# Substitutions in a minibinder against the LCCL domain of mouse cysteine-rich secretory protein LCCL domain-containing 2

The binder covered a surface of this LCCL domain made up of loops carrying aromatic and aliphatic side chains, together with neighboring strand and helix residues.

Target sequence: MTQVVHCDTKMKDSCKGSTCNRYQCPAGCLSNKAKVFGSLFYESSSSICRAAIHYGVIDDRGGLVDVTRNGMVPFFVKSQKNGMESLSKYKPSSSF

Starting binder, 63 residues: DISEEAAEEAMRILEELHERVKGRGAYPYARKLIRERLKDNPEAKRLALFLYRIYRPTFRRHQ

Co-folded model of the target and the binder:
């Protein structure tokens, strides 16, 4: 089932103990200020839709995305991609 | 503790692999590339191999 989310919806807040894999992202998330930690895999407090733009699967027009959770990862390294700079986090944390 | 410099170098290699190496059989090739590129940086090599092994593509376009 597809969850309709906002630009600032975090992965950890949208998925409560089950497989959560499909989201409808609104337009305009590139200009939103919600944080994204990582590149290629993202820390679970990252915005779902802004991480999707950073990754490159959608652009600022939004759209449907399928997400795979990657489990615990020891660190997240920032990068500049697709008009967005992400943040680093050097602590083991859950990821997507 | 993980060296931030080693993590950055490992991610640089993973970003390159993500962009350039696709399809079946990619893992043996990627592993070889990591070992060659990072032969003089054991910590970065270890991190890249670990991350590449567990990494599954985070996003796919909906079909």
């Amino acid at each position: 089932m597809t969850q309709v989310v906002h630009c600032d919806t975090k992965m950890k807040d949208s998925c409560k103990g089950s497989t959560c894999n499909r989201y409808q992202c609104p337009a305009g998330c590139l200009s939103n200020k919600a944080k994204v930690f990582g590149s290629l895999f993202y820390e679970s407090s990252s915005s779902i839709c802004r991480a999707a733009i950073h990754y490159g699967v959608i652009d600022d027009r939004g759209g449907l995305v399928d997400v795979t959770r990657n489990g615990m990862v020891p660190f997240f390294v920032k990068s500049q991609k697709n008009g967005m700079e992400s943040l680093s986090k050097y602590k083991p944390s859950s990821s997507f | 503790d993980i060296s931030e410099e080693a993590a950055e170098e490992a991610m640089r290699i993973l970003e390159e692999l993500h962009e350039r190496v696709k399809g079946r059989g990619a893992y043996p090739y990627a592993r070889k590339l990591i070992r060659e590129r990072l032969k003089d940086n054991p910590e970065a090599k270890r991190l890249a191999l670990f991350l590449y092994r567990i990494y599954r593509p985070t996003f796919r376009r909906h079909q």

Binder helices 1 and 3 lay against the target loops around L40, F41 and F75, while the binder's C-terminal loop ran alongside target residues D66 to N70. A script chose the substitutions, and each trial was built on the running best and compared with it. All structures and outcomes here were predicted, and none was measured.

## Trial 1: R60A

R60A, in the binder's terminal loop, was predicted to be tolerated, and the starting design remained the running best. Alanine kept the backbone hydrogen bond that arginine had made with target D66. That bond needs no side chain, which may explain why the truncation made little difference.

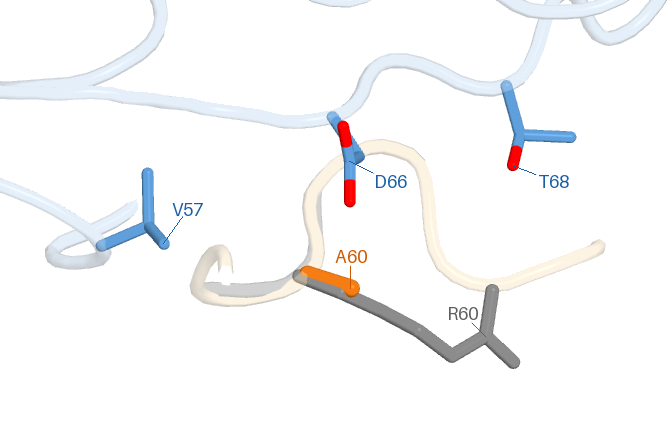
R60A beside target V57, D66 and T68, with the old side chain in gray, the new one in orange and target residues in blue. Only one of the repeated predictions is pictured each time, with dashes for its possible hydrogen bonds; a bond that most other predictions lack is treated as absent in the text.

## Trial 2: E15Y and R61P

E15Y in helix 1 and R61P in the terminal loop were computed to be neutral together and were not kept. Binder E15 had formed a hydrogen bond with target S39 and a salt bridge with target K81, whereas tyrosine simply rested against both. Proline only grazed target V57, where arginine had packed. Neither original side chain seemed essential in this design.

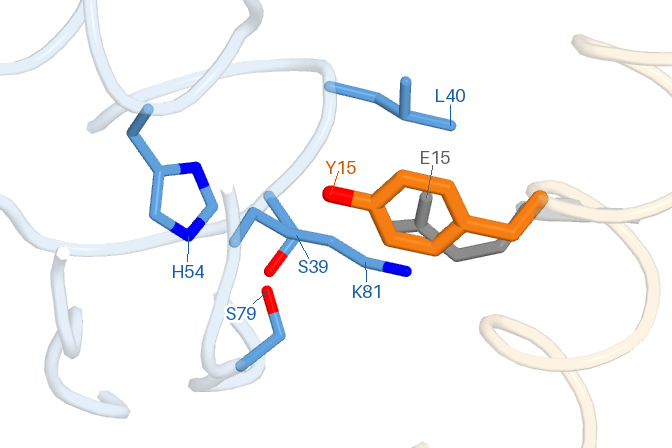
E15Y with target S39, L40 and K81.

## Trial 3: E4V and E8F

The helix 1 pair E4V and E8F performed on a par with the running best in silico and was set aside. Valine met target Y90 as glutamate had, and phenylalanine only brushed target V77. The added hydrophobic surface apparently found little to cover.

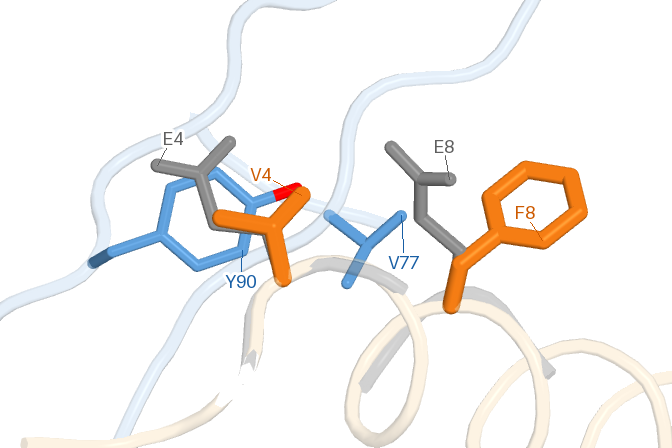
E4V and E8F near target V77 and Y90.

## Trial 4: Y55T and F59E

The loop substitutions Y55T and F59E were predicted to be severely damaging and were discarded. Binder F59 had occupied a pocket lined by target Y42, A51, A52, Y55, V57, V65, V67 and F96. Glutamate made only a backbone hydrogen bond to target T68, and the binder shifted. At binder position 55, threonine still touched target F41 but lost the hydrogen bonds to target L40 and Y55. Burying a charge in a hydrophobic pocket is costly, so F59E was the likelier cause, though it was not tested alone.

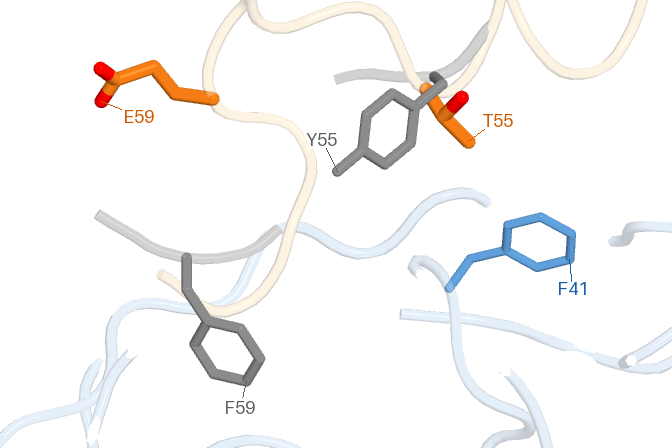
F59E and Y55T with target F41, the old binder overlaid on the new pose.

## Trial 5: Y27K, Y55V and T58S

Y27K, Y55V and T58S together outperformed the starting design in silico, and all were carried into the new running best. Position 27, in helix 2, had no stable target contact before or after. Binder V55 retained contact with target F41 while giving up tyrosine's hydrogen bonds. Serine at 58 preserved the bonds to the backbone of target L40, T68 and F96, but not the one to N70. Smaller side chains may have let the loop settle more easily, although no single substitution could be credited.

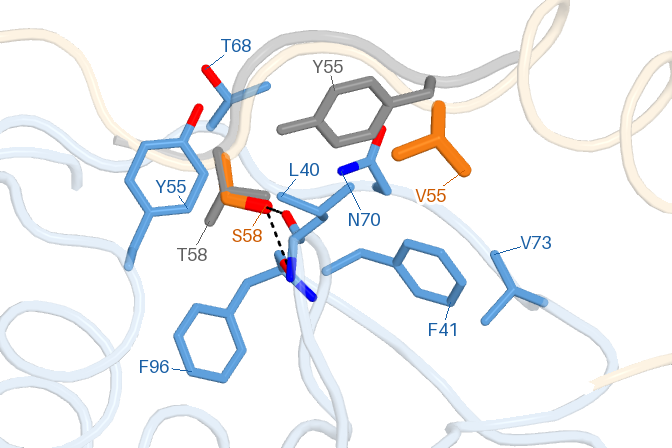
T58S and Y55V among target L40, F41, T68, N70 and F96.

## Trial 6: E4K and E8R

Reversing charges on helix 1 with E4K and E8R was predicted to be tolerated, leaving the running best unchanged. Lysine stayed against target Y90, and arginine, like the glutamate before it, skimmed target V77 and Y90. This edge of the interface appeared indifferent to charge.

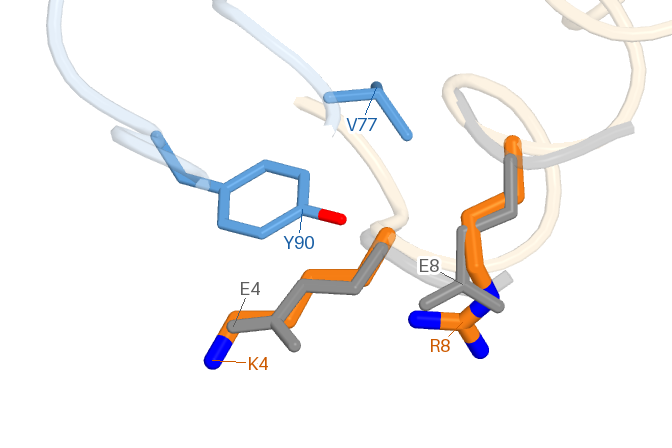
E4K and E8R beside target V77 and Y90.

## Trial 7: E4S and L51Q

E4S with L51Q was computed to be unfavorable and was dropped. Serine maintained the contact with target Y90. Binder L51, in helix 3, had leaned on target F41 and F75, and glutamine reached both of these as well as V73. A polar amide probably suited this nonpolar patch less well than leucine, though a contribution from E4S could not be excluded.

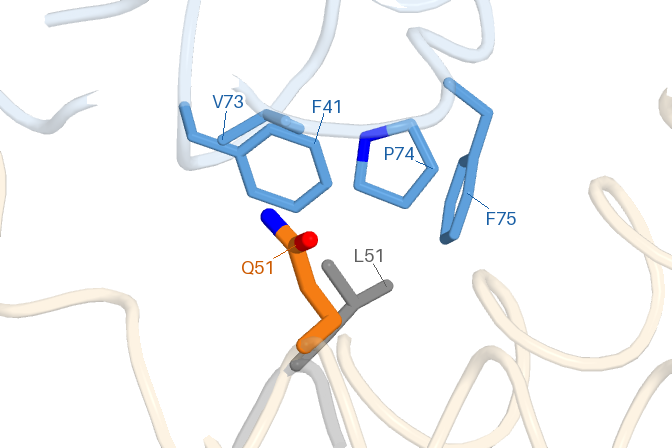
L51Q with target F41, V73, P74 and F75.

## Trial 8: E4K, M11Q and R60E

The combination of E4K, M11Q and R60E slightly underperformed in silico and was not adopted. Position 4 still met target Y90. Binder M11, in helix 1, had spanned target L40, F41, F75 and V77; glutamine kept F41 and V77 and added a hydrogen bond to the backbone of target S39. Glutamate at 60 preserved the backbone bond but lay against the acidic target D66. Either reduced hydrophobic contact or charge repulsion could account for the small loss.

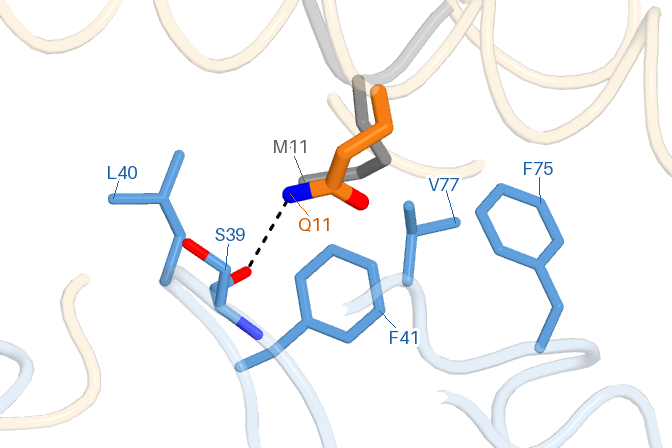
M11Q among target S39, L40, F41, F75 and V77.

## Trial 9: E4K

On its own, E4K was computed to be neutral, so the running best retained glutamate. Both side chains lay against target Y90, plausibly through their methylene groups, which would make the terminal charge unimportant.

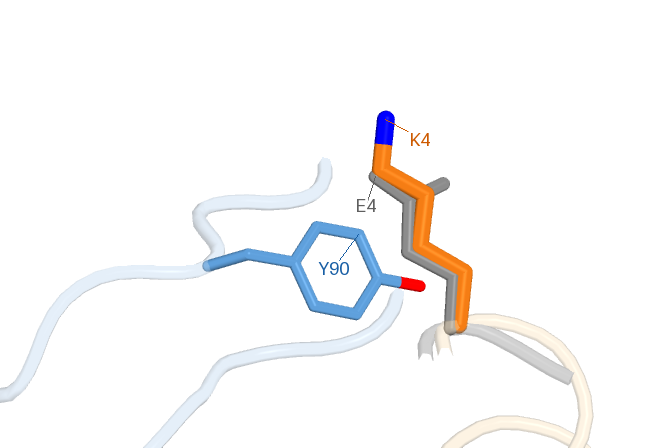
E4K next to target Y90.

## Trial 10: M11A and L14V

M11A and L14V, both in helix 1, were predicted to be advantageous and entered the running best. Of methionine's target contacts, alanine kept only V77, while position 14 remained at the fringe of target L40. Elsewhere, binder E8 gained a hydrogen bond to target Y90 and binder V55 reached target V73, though some other contacts lapsed. Less bulk may have let the helix seat differently, but the effects of the two substitutions were not separated.

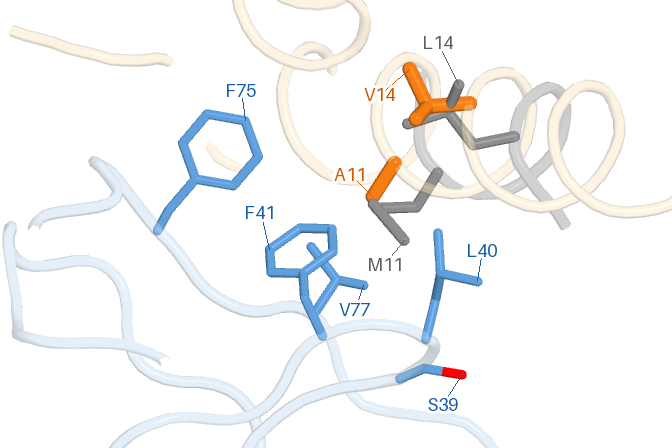
M11A and L14V facing target L40, F41, F75 and V77.

## Trial 11: V14M and R60K

V14M with R60K underperformed in silico, and neither was retained. Methionine made no more than valine's glancing contact with target L40. Binder R60 had by now been lying along target D66 and T68, and lysine kept only the backbone bond to D66. That lost contact or the extra bulk at 14 may have mattered, although alanine had been tolerated at 60 in the starting design.

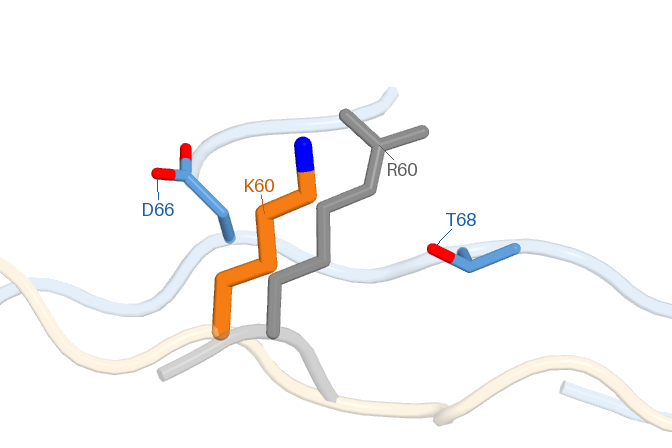
R60K alongside target D66 and T68.

## Trial 12: V55Y, S58I and H62A

The loop substitutions V55Y, S58I and H62A were computed to be unfavorable, and the running best stood. The restored tyrosine regained its hydrogen bond to target Y55. Binder S58 had bonded to the backbone of target L40, Y42, T68 and F96, and of these bonds isoleucine kept only the one to T68. Alanine at 62 exchanged histidine's hydrogen bond to target D66 for contacts with target R22 and L64. The missing hydroxyl at 58 was a plausible cause, but it was not isolated.

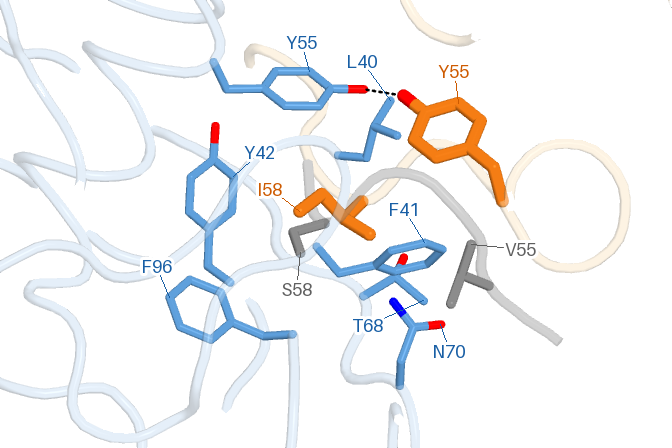
S58I and V55Y with target L40, F41, Y42, Y55, T68 and F96.

## Trial 13: R12Q

The single substitution R12Q, in helix 1, was predicted to be damaging and was rejected. Neither side chain made a lasting contact with the target. Some bonds between the binder's terminal loop and target T68 rearranged, but the contacts did not explain the result.

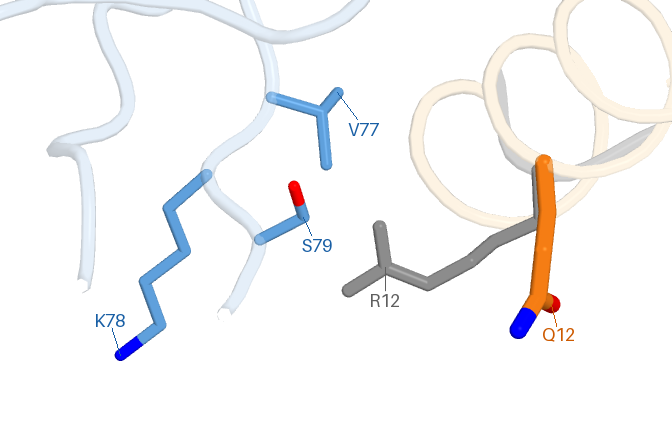
R12Q shown with target V77, K78 and S79.

## Trial 14: E4L, E15L and L51M

Together, E4L, E15L and L51M underperformed by a wide margin in silico and were discarded. Leucine at 4 stayed on target Y90. Leucine at 15 remained near target S39 and K81 but could form neither the hydrogen bond nor the salt bridge. Methionine at 51 held target F41 and F75 and lost P74. The missing polar bonds may have contributed, yet E15Y had removed them earlier without evident cost, which suggested that the accompanying substitutions or the altered helix also mattered.

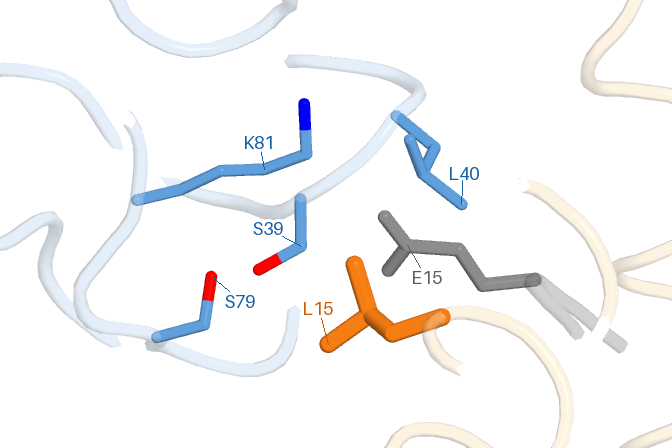
E15L beside target S39, L40, S79 and K81.

## Trial 15: E4K and S58T

E4K paired with S58T was computed to be unfavorable and was not carried forward. Lysine again rested on target Y90. Threonine at 58 bonded to the backbone of target L40 and F96 but lost serine's bond to Y42, and binder P57 lost its bond to target T68. Since E4K alone had been neutral in an earlier design, threonine's extra methyl group in a tight site was the more probable cause.

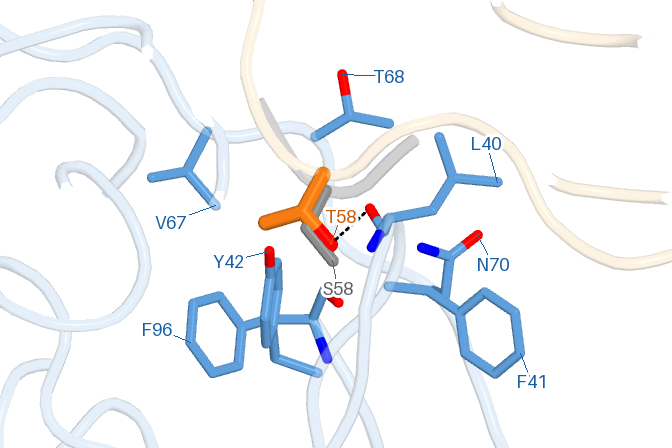
S58T among target L40, Y42, T68 and F96.

## Trial 16: R12V, F59K and H62Y

R12V, F59K and H62Y were predicted to be highly damaging as a set, and none was kept. Position 12 still had no persistent target contact. Lysine at 59 gave up most of the pocket that phenylalanine had filled, bonding instead to the backbone of target L40 and F96, and the binder moved. Tyrosine at 62 left target D66 for the backbone of target V57 and G62. Read with trial 4, this suggested that the pocket disfavored either charge, though both trials included other substitutions.

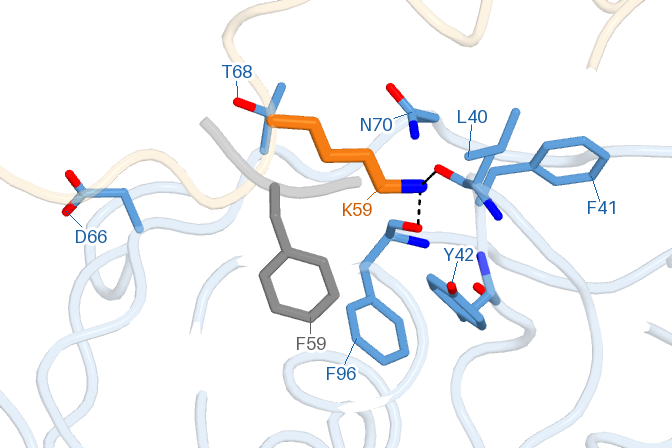
F59K with target L40, F41, Y42 and F96.

## Trial 17: A7W, R12E and P57M

A7W, R12E and P57M were computed to be strongly unfavorable and were dropped. Binder A7, in helix 1, had sat against target F75 and Y90, binder P57 in the loop against target L40 and Y55, and R12 had lacked a regular target partner. The variant could not be placed reliably on the target, so its contacts were unknown. Crowding by tryptophan, loss of proline's rigidity and charge reversal at 12 all remained possible causes.

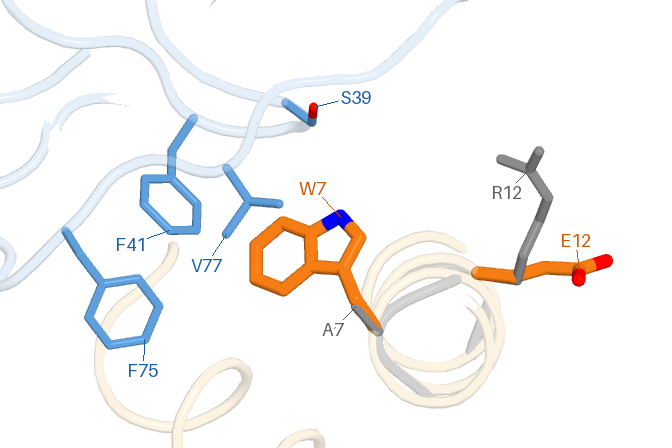
A7W and R12E with target S39, F41, F75 and V77, the old binder overlaid on the new pose.

## Trial 18: H18I

H18I, in helix 1, was predicted to be advantageous and joined the running best. Both histidine and isoleucine touched target L40, but a branched hydrocarbon probably complemented that leucine better than a polar ring. Binder E19 also came into contact with target L40, binder I54 with target V73, and binder H62 settled against target D66.

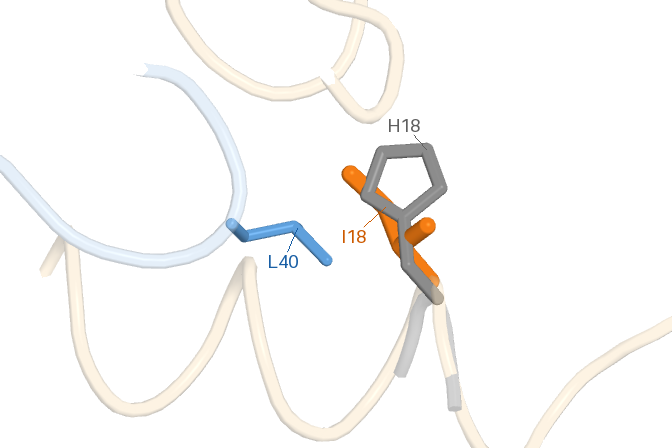
H18I next to target L40.

## Trial 19: E4K, S58T and R60E

E4K, S58T and R60E greatly underperformed in silico, leaving the running best in place. Position 4 kept target Y90, and threonine again lost the bond to the backbone of target Y42. Glutamate at 60 held the backbone bond to target D66 but lacked arginine's packing against D66 and T68. The loss exceeded that in trial 15, consistent with repulsion from target D66, although the parent designs also differed at position 18.

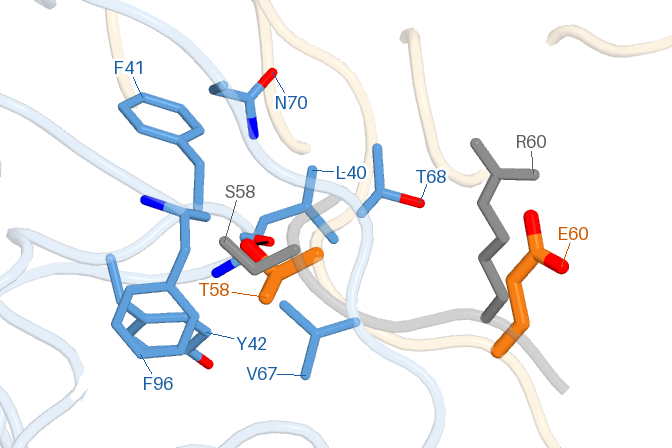
S58T and R60E with target L40, Y42, T68 and F96.

## The best design

The best design came from trial 18 and far outperformed the starting binder in silico, with a confidently predicted interface. It carried M11A, L14V, H18I, Y27K, Y55V and T58S.

Final sequence: DISEEAAEEAARIVEELIERVKGRGAKPYARKLIRERLKDNPEAKRLALFLYRIVRPSFRRHQ

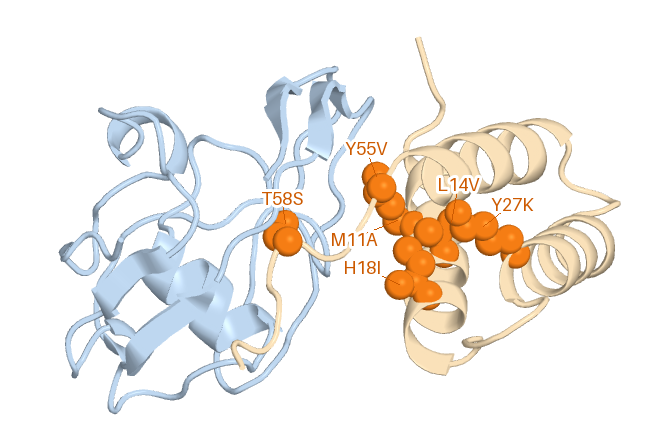
The whole final complex, with the target in pale blue, the binder in pale orange and side chains that differ from the start as orange spheres.

## What this target wants from a binder

The predictions favored a terminal loop that paired its backbone with target D66 and T68 and placed phenylalanine at binder position 59 in the hydrophobic pocket around target Y42, Y55 and F96. At binder position 58 they favored serine, small and able to bond to the target backbone. Proline at 57 and valine at 55 completed this stretch in the best design.

On the binder's helices, the predictions favored compact nonpolar side chains: alanine at 7 and 11, valine at 14, isoleucine at 18 against target L40, and leucine at 51 against target F41 and F75. Of these, only I18 was tested alone. Binder E15 supplied polar bonds to target S39 and K81, though it was replaceable early on. Arginine was preferred to glutamine at 12 for no evident reason, and position 4 accepted either charge.

The computed outcomes argued most strongly against a charged residue at binder position 59. They also cautioned against threonine or isoleucine at 58, glutamate at 60, a polar residue at 51, and combining bulk at 7 with changes at 12 and 57. Each of these cautions was inferred from substitutions made in combination.